Researcher: This site asks a binder to cover exposed hydrophobic side chains while satisfying the charged ones beside them. The target is a DUF2188 domain-containing protein from Micrococcaceae, possibly one domain of it, and the binder is a nanobody.

Target sequence: MPPSGPVPPDLERVLRWEDSGGGWRVARIGGGSLTLSLVTCDGGEEMGVLTSTDPSLIAHVAGRSRHP

Starting nanobody: EVQLVESGGGVVQPGGSLRLSCAASGFTFSSHYMNWYRQAAGIERELIASINPEGGTGYVDSVKGRFTISRDNSENTMYLQMNSLRAEDTGLYYCAKYERRRRGGRVSGPPKLYWGQGTLVTVSS

The two are predicted to dock like this:
Amino acid sequence: MPPSGPVPPDLERVLRWEDSGGGWRVARIGGGSLTLSLVTCDGGEEMGVLTSTDPSLIAHVAGRSRHP
Amino acid sequence: EVQLVESGGGVVQPGGSLRLSCAASGFTFSSHYMNWYRQAAGIERELIASINPEGGTGYVDSVKGRFTISRDNSENTMYLQMNSLRAEDTGLYYCAKYERRRRGGRVSGPPKLYWGQGTLVTVSS
Repeated sequence: MPPSGPVPPDLERVLRWEDSGGGWRVARIGGGSLTLSLVTCDGGEEMGVLTSTDPSLIAHVAGRSRHP
Repeated sequence: EVQLVESGGGVVQPGGSLRLSCAASGFTFSSHYMNWYRQAAGIERELIASINPEGGTGYVDSVKGRFTISRDNSENTMYLQMNSLRAEDTGLYYCAKYERRRRGGRVSGPPKLYWGQGTLVTVSS
């Protein structure tokens, strides 16, 4: 069977943000939910907040409180 | 060629356990995100568990605490331990490979998922 299906949107958004030089901090994690603070590359300015229940994004950030 | 082969499905009573396996070949398994999806009759596949190359995991709420994703990089194999099974867990279970594409250190296109043929899990009394 040929592979098909999209990457989950929340993970794709975070990966694109990282590739653009953006960072993040884990604001809240628990109960199957994750909230990230999306920050500038210098780590100072919050540019947005992402709340997600996407297990692939949760796995992506697991074990870390921030990127970079 | 990328190949993903799921096994371990079967028929089990509610409250029972099953362990699914996904044998992977054709890529560097240890460097890839791996996922389990499931598909009940008449609905879209849903991502239920994910594991990153370093062993970090994530689950949807409906399986958290009952299912455990794991990997053995030396055997190129991912597992899903399913405990306390319920009738609503019935469906086809697929392992999936997440691929992030880059060219010269830059993203060259959207990431892609590849998956196998699936293994059937039936939970019925």

How do they meet?

Modeller: Every structure here is a model, and every statement about binding is a prediction drawn from it, not a measurement. Numbering is sequential along each chain, with no antibody scheme.

One target helix presents Leu11 and Leu15 among Glu12, Arg16 and Asp19, and the nanobody's CDR3 loop lies along it. Another carries Pro55, Ser56, Ala59 and His60, which meet CDR1, CDR2 and the framework. Each variant is compared with the template, meaning the best design so far.

Researcher: What happens with Asn35Asp+Arg102Leu?

Modeller: It is disfavored by the calculation. In the template, CDR1's Asn35 grazes target Ser56, and CDR3's Arg102 forms a salt bridge with target Asp19. The variant cannot be placed reliably. Removing a positive charge and adding a negative one may suit this acidic site poorly, but neither edit is isolated.

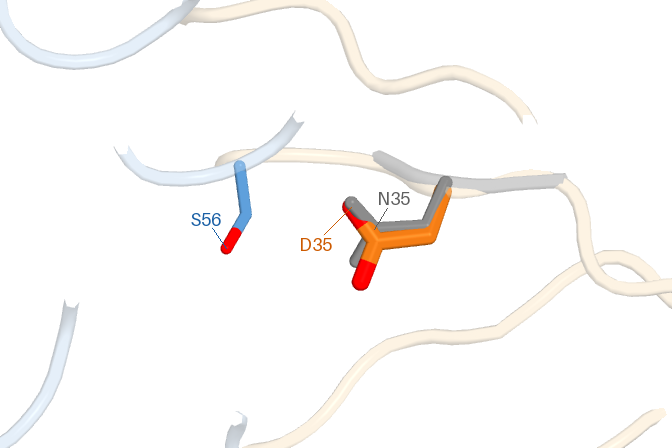
Asn35Asp near target Ser56, laid onto the template's pose, with the old side chain gray, the new one orange and target residues blue. Only one of the repeated predictions is pictured each time, with dashes for its possible hydrogen bonds; the text counts only contacts that most of the models share.

Researcher: And Leu113Ile, in CDR3?

Modeller: Predicted binding is about the same, so the template stays. Leu113 rests against target Val7. Isoleucine keeps the size and hydrophobic character, though the pose is too uncertain to say whether it keeps the contact.

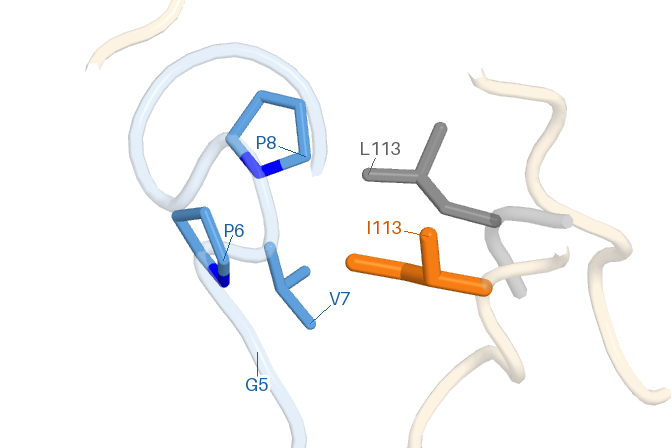
Leu113Ile beside target Gly5, Pro6, Val7 and Pro8.

Researcher: What about Asn52Ser, in CDR2?

Modeller: The calculation has no real preference. Asn52 hydrogen-bonds to the backbone of target Ala59, whereas the shorter serine only brushes Ala59 and His60. Binder Leu113 also trades target Val7 for Gly5. The asparagine's hydrogen bond therefore seems dispensable.

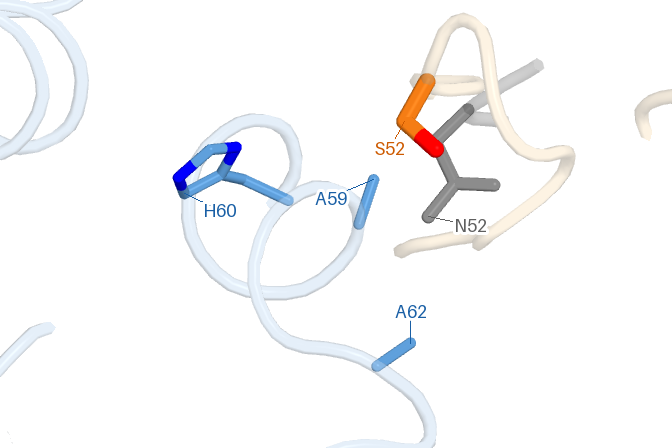
Asn52Ser with target Ala59, His60 and Ala62.

Researcher: How does Lys112Leu+Tyr114Ile compare?

Modeller: It performs about like the template in silico. In CDR3, position 112 exchanges a faint contact with target Val7 for one with Ser4. Tyr114 skims target Pro3, while isoleucine there packs against Pro2. This hydrophobic contact near the target's N-terminus brings no evident net gain, and neither edit is kept.

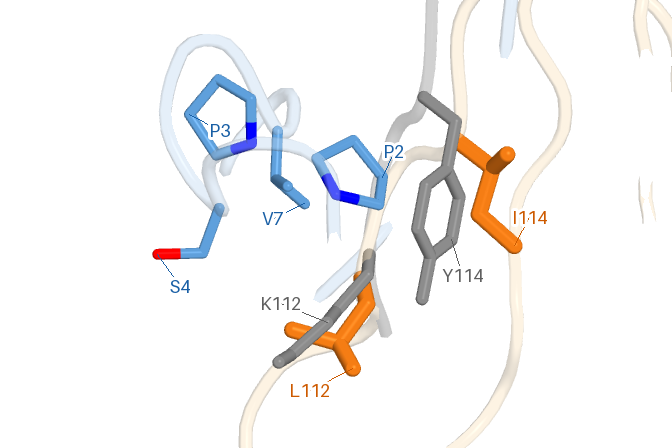
Lys112Leu+Tyr114Ile with target Pro2, Pro3, Ser4 and Val7.

Researcher: What does Ser50Ile do?

Modeller: That variant is predicted to bind more weakly. Ser50 in CDR2 sits against target Ser56, and no dependable pose emerges with isoleucine. A larger, branched, nonpolar side chain probably fits badly where two small polar ones meet.

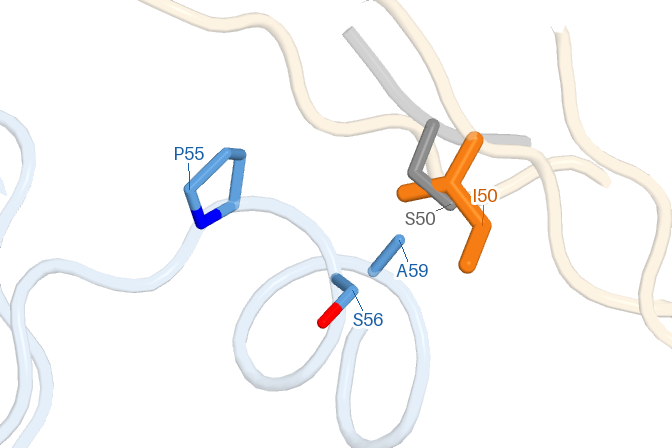
Ser50Ile with target Pro55, Ser56 and Ala59.

Researcher: And Gly58Ile+Arg100Tyr?

Modeller: It underperforms in silico. CDR2's Gly58 lightly touches target Pro55, Ile58 and Ala59. CDR3's Arg100 lies against target Leu15 and forms salt bridges with Glu18 and Asp19. The variant's contacts are uncertain, so crowding in CDR2, lost charge pairing in CDR3, or both could be responsible.

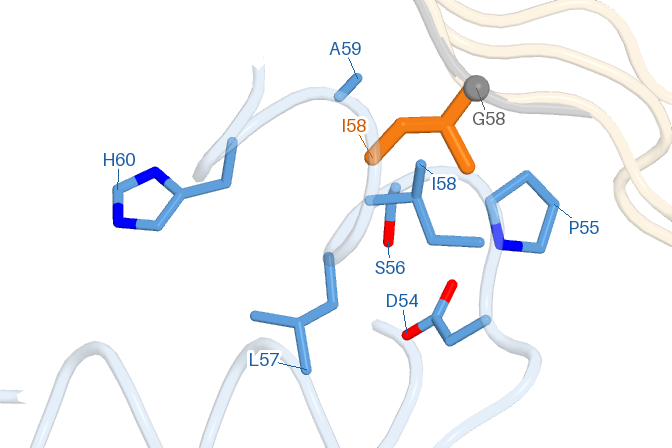
Gly58Ile laid onto the template's pose, near target Pro55, Ile58 and Ala59.

Researcher: What about Asn35Gln+Asn52Thr?

Modeller: The pair is strongly favored by the calculation and becomes the template. Gln35 still only grazes target Ser56, and now Pro8 too. Thr52 replaces the hydrogen bond to target Ala59 with packing, which plausibly suits threonine's methyl group.

Elsewhere, binder Tyr33 moves its packing from target His60 to Leu11, while target Glu12 gains a hydrogen bond from binder Tyr98 and a salt bridge from Arg100. The benefit may come from better seating across both helices, and neither edit can claim it alone.

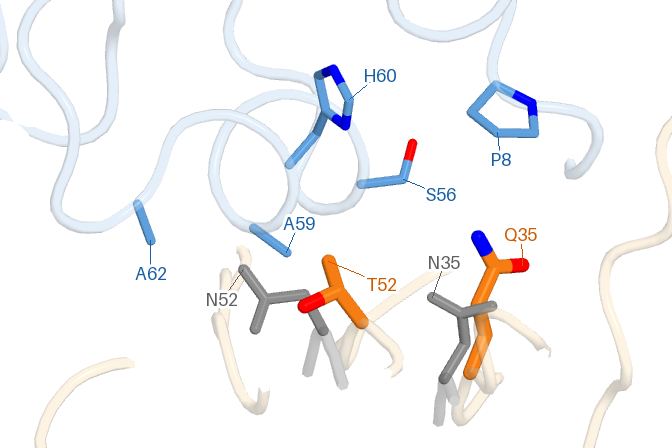
Asn35Gln+Asn52Thr with target Pro8, Ser56, Ala59 and His60.

Researcher: On that template, how does Arg100His+Arg102Phe fare?

Modeller: It is predicted to bind far more weakly. Binder Arg100 pairs with target Glu12 and Asp19 and leans on Leu15, while binder Arg102 now just reaches Asp19. There is no trustworthy pose for the variant. Losing both positive charges opposite these carboxylates, with nothing to compensate, is a plausible cause.

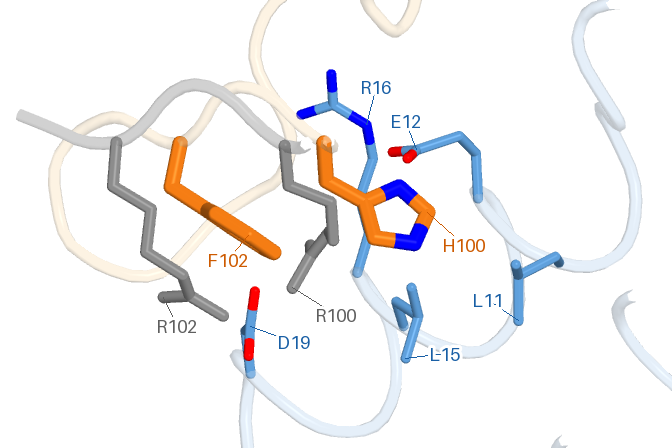
Arg100His+Arg102Phe laid onto the template's pose, with target Glu12, Leu15 and Asp19.

Researcher: And Arg100His+Gly109Trp?

Modeller: This one outperforms the template in silico, and both edits carry forward. His100 gives up the arginine's salt bridges and holds no steady contact. Further along CDR3, Gly109 hardly reaches target Arg16, whereas tryptophan covers Glu12, Leu15 and Arg16.

Binder Val2, Tyr33 and Leu47 gain packing on target Pro2, His60 and Ser56, respectively, although binder Tyr98 loses its bond to Glu12. The added packing may outweigh the lost polar contacts. Arginine at 100 is evidently replaceable in this setting.

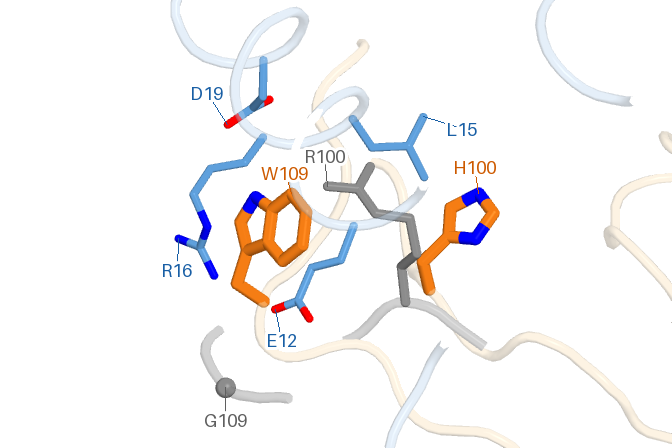
Arg100His+Gly109Trp with target Glu12, Leu15, Arg16 and Asp19.

Researcher: What does Leu113Phe do?

Modeller: It is heavily disfavored by the calculation. Here binder Leu113 nestles against target Val7 and Pro8, and its backbone hydrogen-bonds to that of target Gly5. Phenylalanine leaves the pose unresolved. Since isoleucine is tolerated on the starting template, the ring's size or shape may be the difficulty.

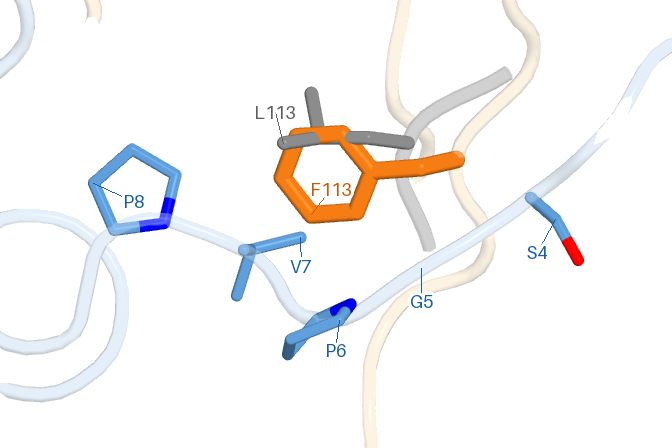
Leu113Phe laid onto the template's pose, with target Gly5, Val7 and Pro8.

Researcher: How about Tyr59Val, in CDR2?

Modeller: Weaker binding is predicted. Both side chains make only marginal contact with target Pro55. Binder Val2 leaves target Pro2, and binder Trp115 swaps one hydrogen bond to the backbone of target Pro3 for another. These small changes do not clearly explain the result.

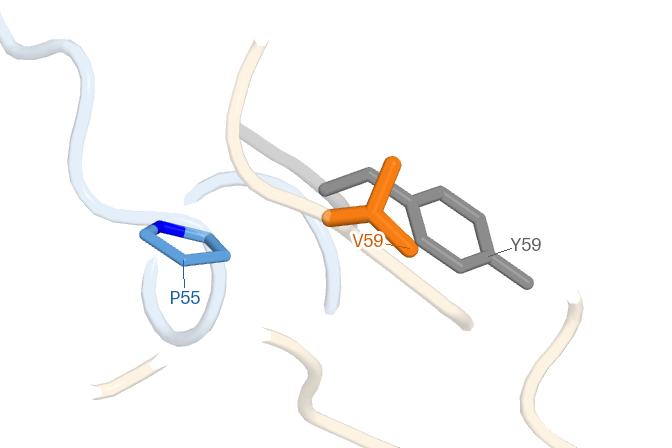
Tyr59Val beside target Pro55.

Researcher: And Trp109Ile?

Modeller: It is predicted to bind more tightly and becomes the template. Isoleucine only brushes target Glu12 and Arg16, giving up the tryptophan's packing, but the pose shifts. Binder Tyr98 and His100 now both hydrogen-bond to target Glu12, and binder Arg102 settles against Asp19. Binder Val2, Leu47 and Tyr98 lose packing on target Pro2, Ser56 and Val7, respectively. The smaller side chain may let its CDR3 neighbors reach the acidic residues.

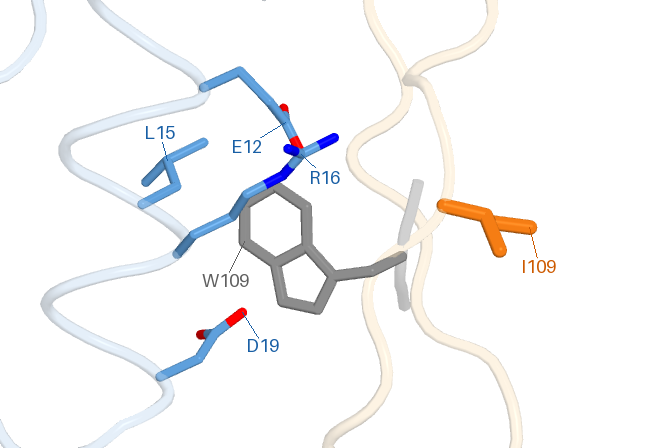
Trp109Ile with target Glu12, Leu15, Arg16 and Asp19.

Researcher: What happens with Gln35Gly+Gly58Arg?

Modeller: It underperforms by a wide margin in silico. Binder Gln35 grazes target Ser56, and binder Gly58 lies close to target Pro55, Ile58 and Ala59. The new contacts cannot be assigned. Both variants that enlarge Gly58 fare worse, which suggests limited room, but each carries a second edit.

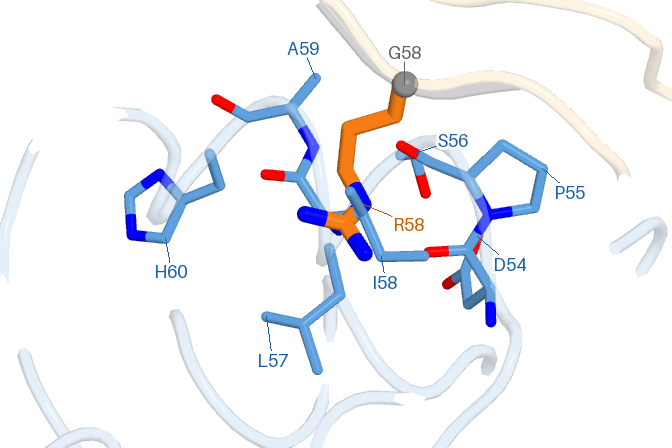
Gly58Arg laid onto the template's pose, near target Pro55, Ile58 and Ala59.

Researcher: And Thr57Pro+Tyr98Gly?

Modeller: Much weaker binding is predicted. CDR2's Thr57 skims target Ile58, Ala59 and Ala62, while CDR3's Tyr98 packs against target Leu11 and hydrogen-bonds to Glu12. No reliable pose results. Glycine removes the side chain behind both tyrosine contacts, and proline could also distort CDR2, so the cause may be shared.

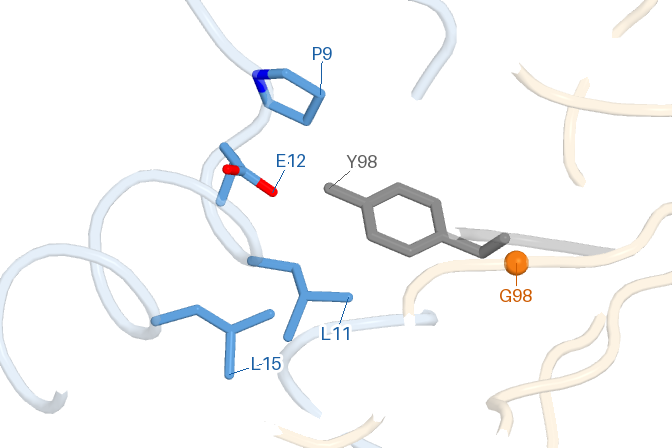
Tyr98Gly laid onto the template's pose, with target Leu11, Glu12 and Leu15.

Researcher: How does Tyr33Val+Gly56Lys compare?

Modeller: The calculation strongly disfavors it. CDR1's Tyr33 spans the two helices, touching target Leu11 and His60 and hydrogen-bonding to the latter. CDR2's Gly56 just reaches target Ala59 and Ala62. The variant's placement is uncertain, but valine lacks tyrosine's reach and hydroxyl, and lysine may strain the loop where glycine sits.

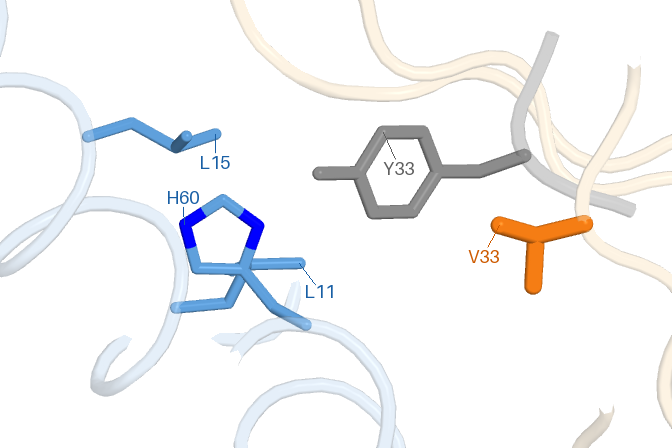
Tyr33Val with target Leu11, Leu15 and His60.

Researcher: What about Tyr33Leu+Arg106Asn?

Modeller: In silico, it underperforms. Leu33 loses the tyrosine's contacts with target His60 and only grazes Leu11 and Ser56, though binder Tyr98 gains packing on target Glu12. CDR3 position 106 has no steady contact before or after. That points toward the loss of Tyr33, without excluding an effect of the removed charge.

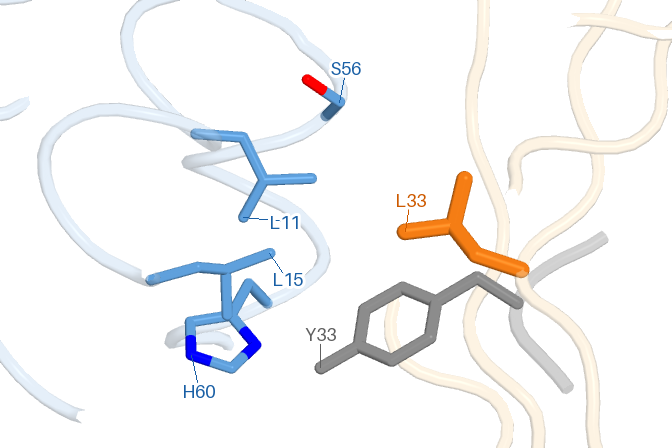
Tyr33Leu with target Leu11, Leu15, Ser56 and His60.

Researcher: And Arg106Leu+Ser108Tyr, both in CDR3?

Modeller: The variant is predicted to bind more weakly. Position 106 again makes no lasting contact. Tyr108 keeps the serine's packing against target Arg16 and adds a hydrogen bond to Glu12. The pose shifts, bringing binder Pro111 and Leu113 onto target Val7, and binder Trp115 onto Pro3. These gains leave the outcome unexplained: more contacts need not mean tighter predicted binding.

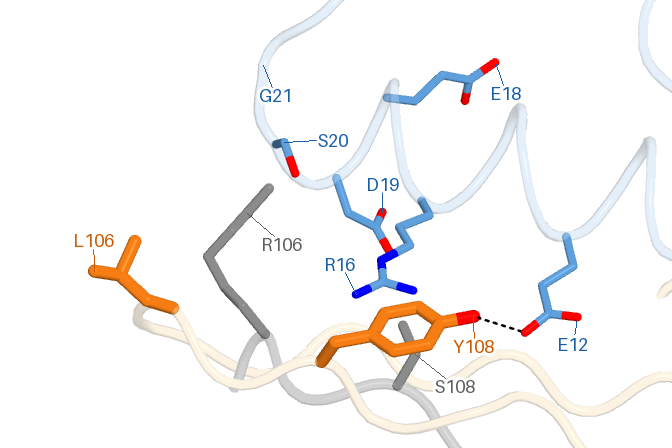
Arg106Leu+Ser108Tyr with target Glu12, Arg16 and Asp19.

Researcher: What does Tyr33Trp+His100Val do?

Modeller: It is sharply disfavored by the calculation. Trp33 retains target Leu11 but loses His60. Val100 retains target Leu15 but loses the histidine's hydrogen bonds to Glu12 and Asp19 and its packing on Glu12. Binder Tyr98 also loses its bond to Glu12, and binder Ser108 its packing on Arg16.

New hydrogen bonds, from binder Gln35 to target Ser56 and from the binder's Val107 backbone to Asp19, do not compensate. Covering the leucines seems insufficient without the polar contacts beside them, though the two edits cannot be separated.

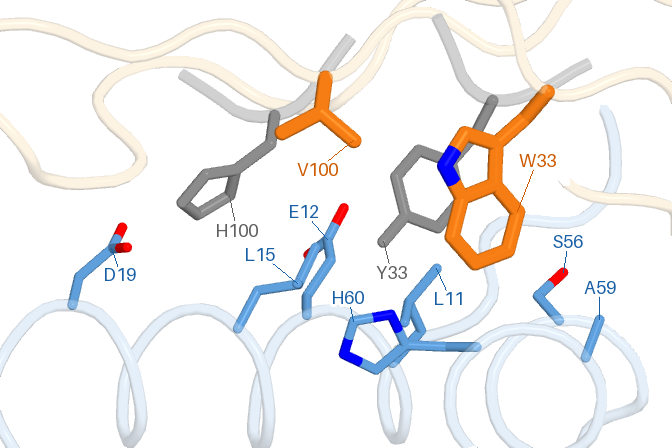
Tyr33Trp+His100Val with target Leu11, Glu12, Leu15, Asp19 and His60.

Researcher: Which design ranks best overall?

Modeller: The one carrying Asn35Gln+Asn52Thr+Arg100His+Gly109Ile relative to the start. It is predicted to bind far more tightly than the starting nanobody, and its interface is modelled with confidence.

Final nanobody: EVQLVESGGGVVQPGGSLRLSCAASGFTFSSHYMQWYRQAAGIERELIASITPEGGTGYVDSVKGRFTISRDNSENTMYLQMNSLRAEDTGLYYCAKYEHRRRGGRVSIPPKLYWGQGTLVTVSS

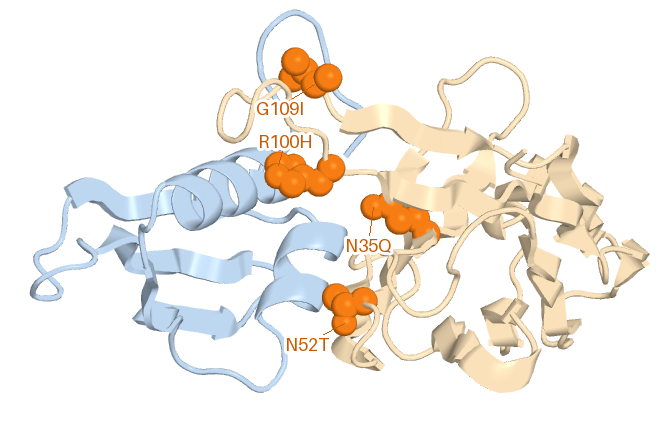
The whole final complex, with the target pale blue, the binder pale orange and side chains that differ from the start as orange spheres.

Researcher: So what does this target want from a binder?

Modeller: The predictions favor side chains that combine packing with hydrogen bonding. Binder Tyr33 links target Leu11 and His60, binder Tyr98 links Leu11 and Glu12, and binder His100 covers Leu15 while bonding to Glu12 and Asp19. Binder Arg102 adds a salt bridge to Asp19.

Around them, modest size is favored. Binder Ser50 and Thr52 fit against target Ser56 and Ala59, framework Leu47 and Val60 cover target Pro55, and binder Ser108 and Pro111 meet target Arg16 and Glu12. At binder position 109, isoleucine is preferred to tryptophan despite touching less.

The predictions argue against isoleucine at binder position 50, valine at 59 and phenylalanine at 113. With less certainty, because those edits come in pairs, they also discourage enlarging Gly58, making Arg102 hydrophobic, or replacing Tyr33 or Tyr98.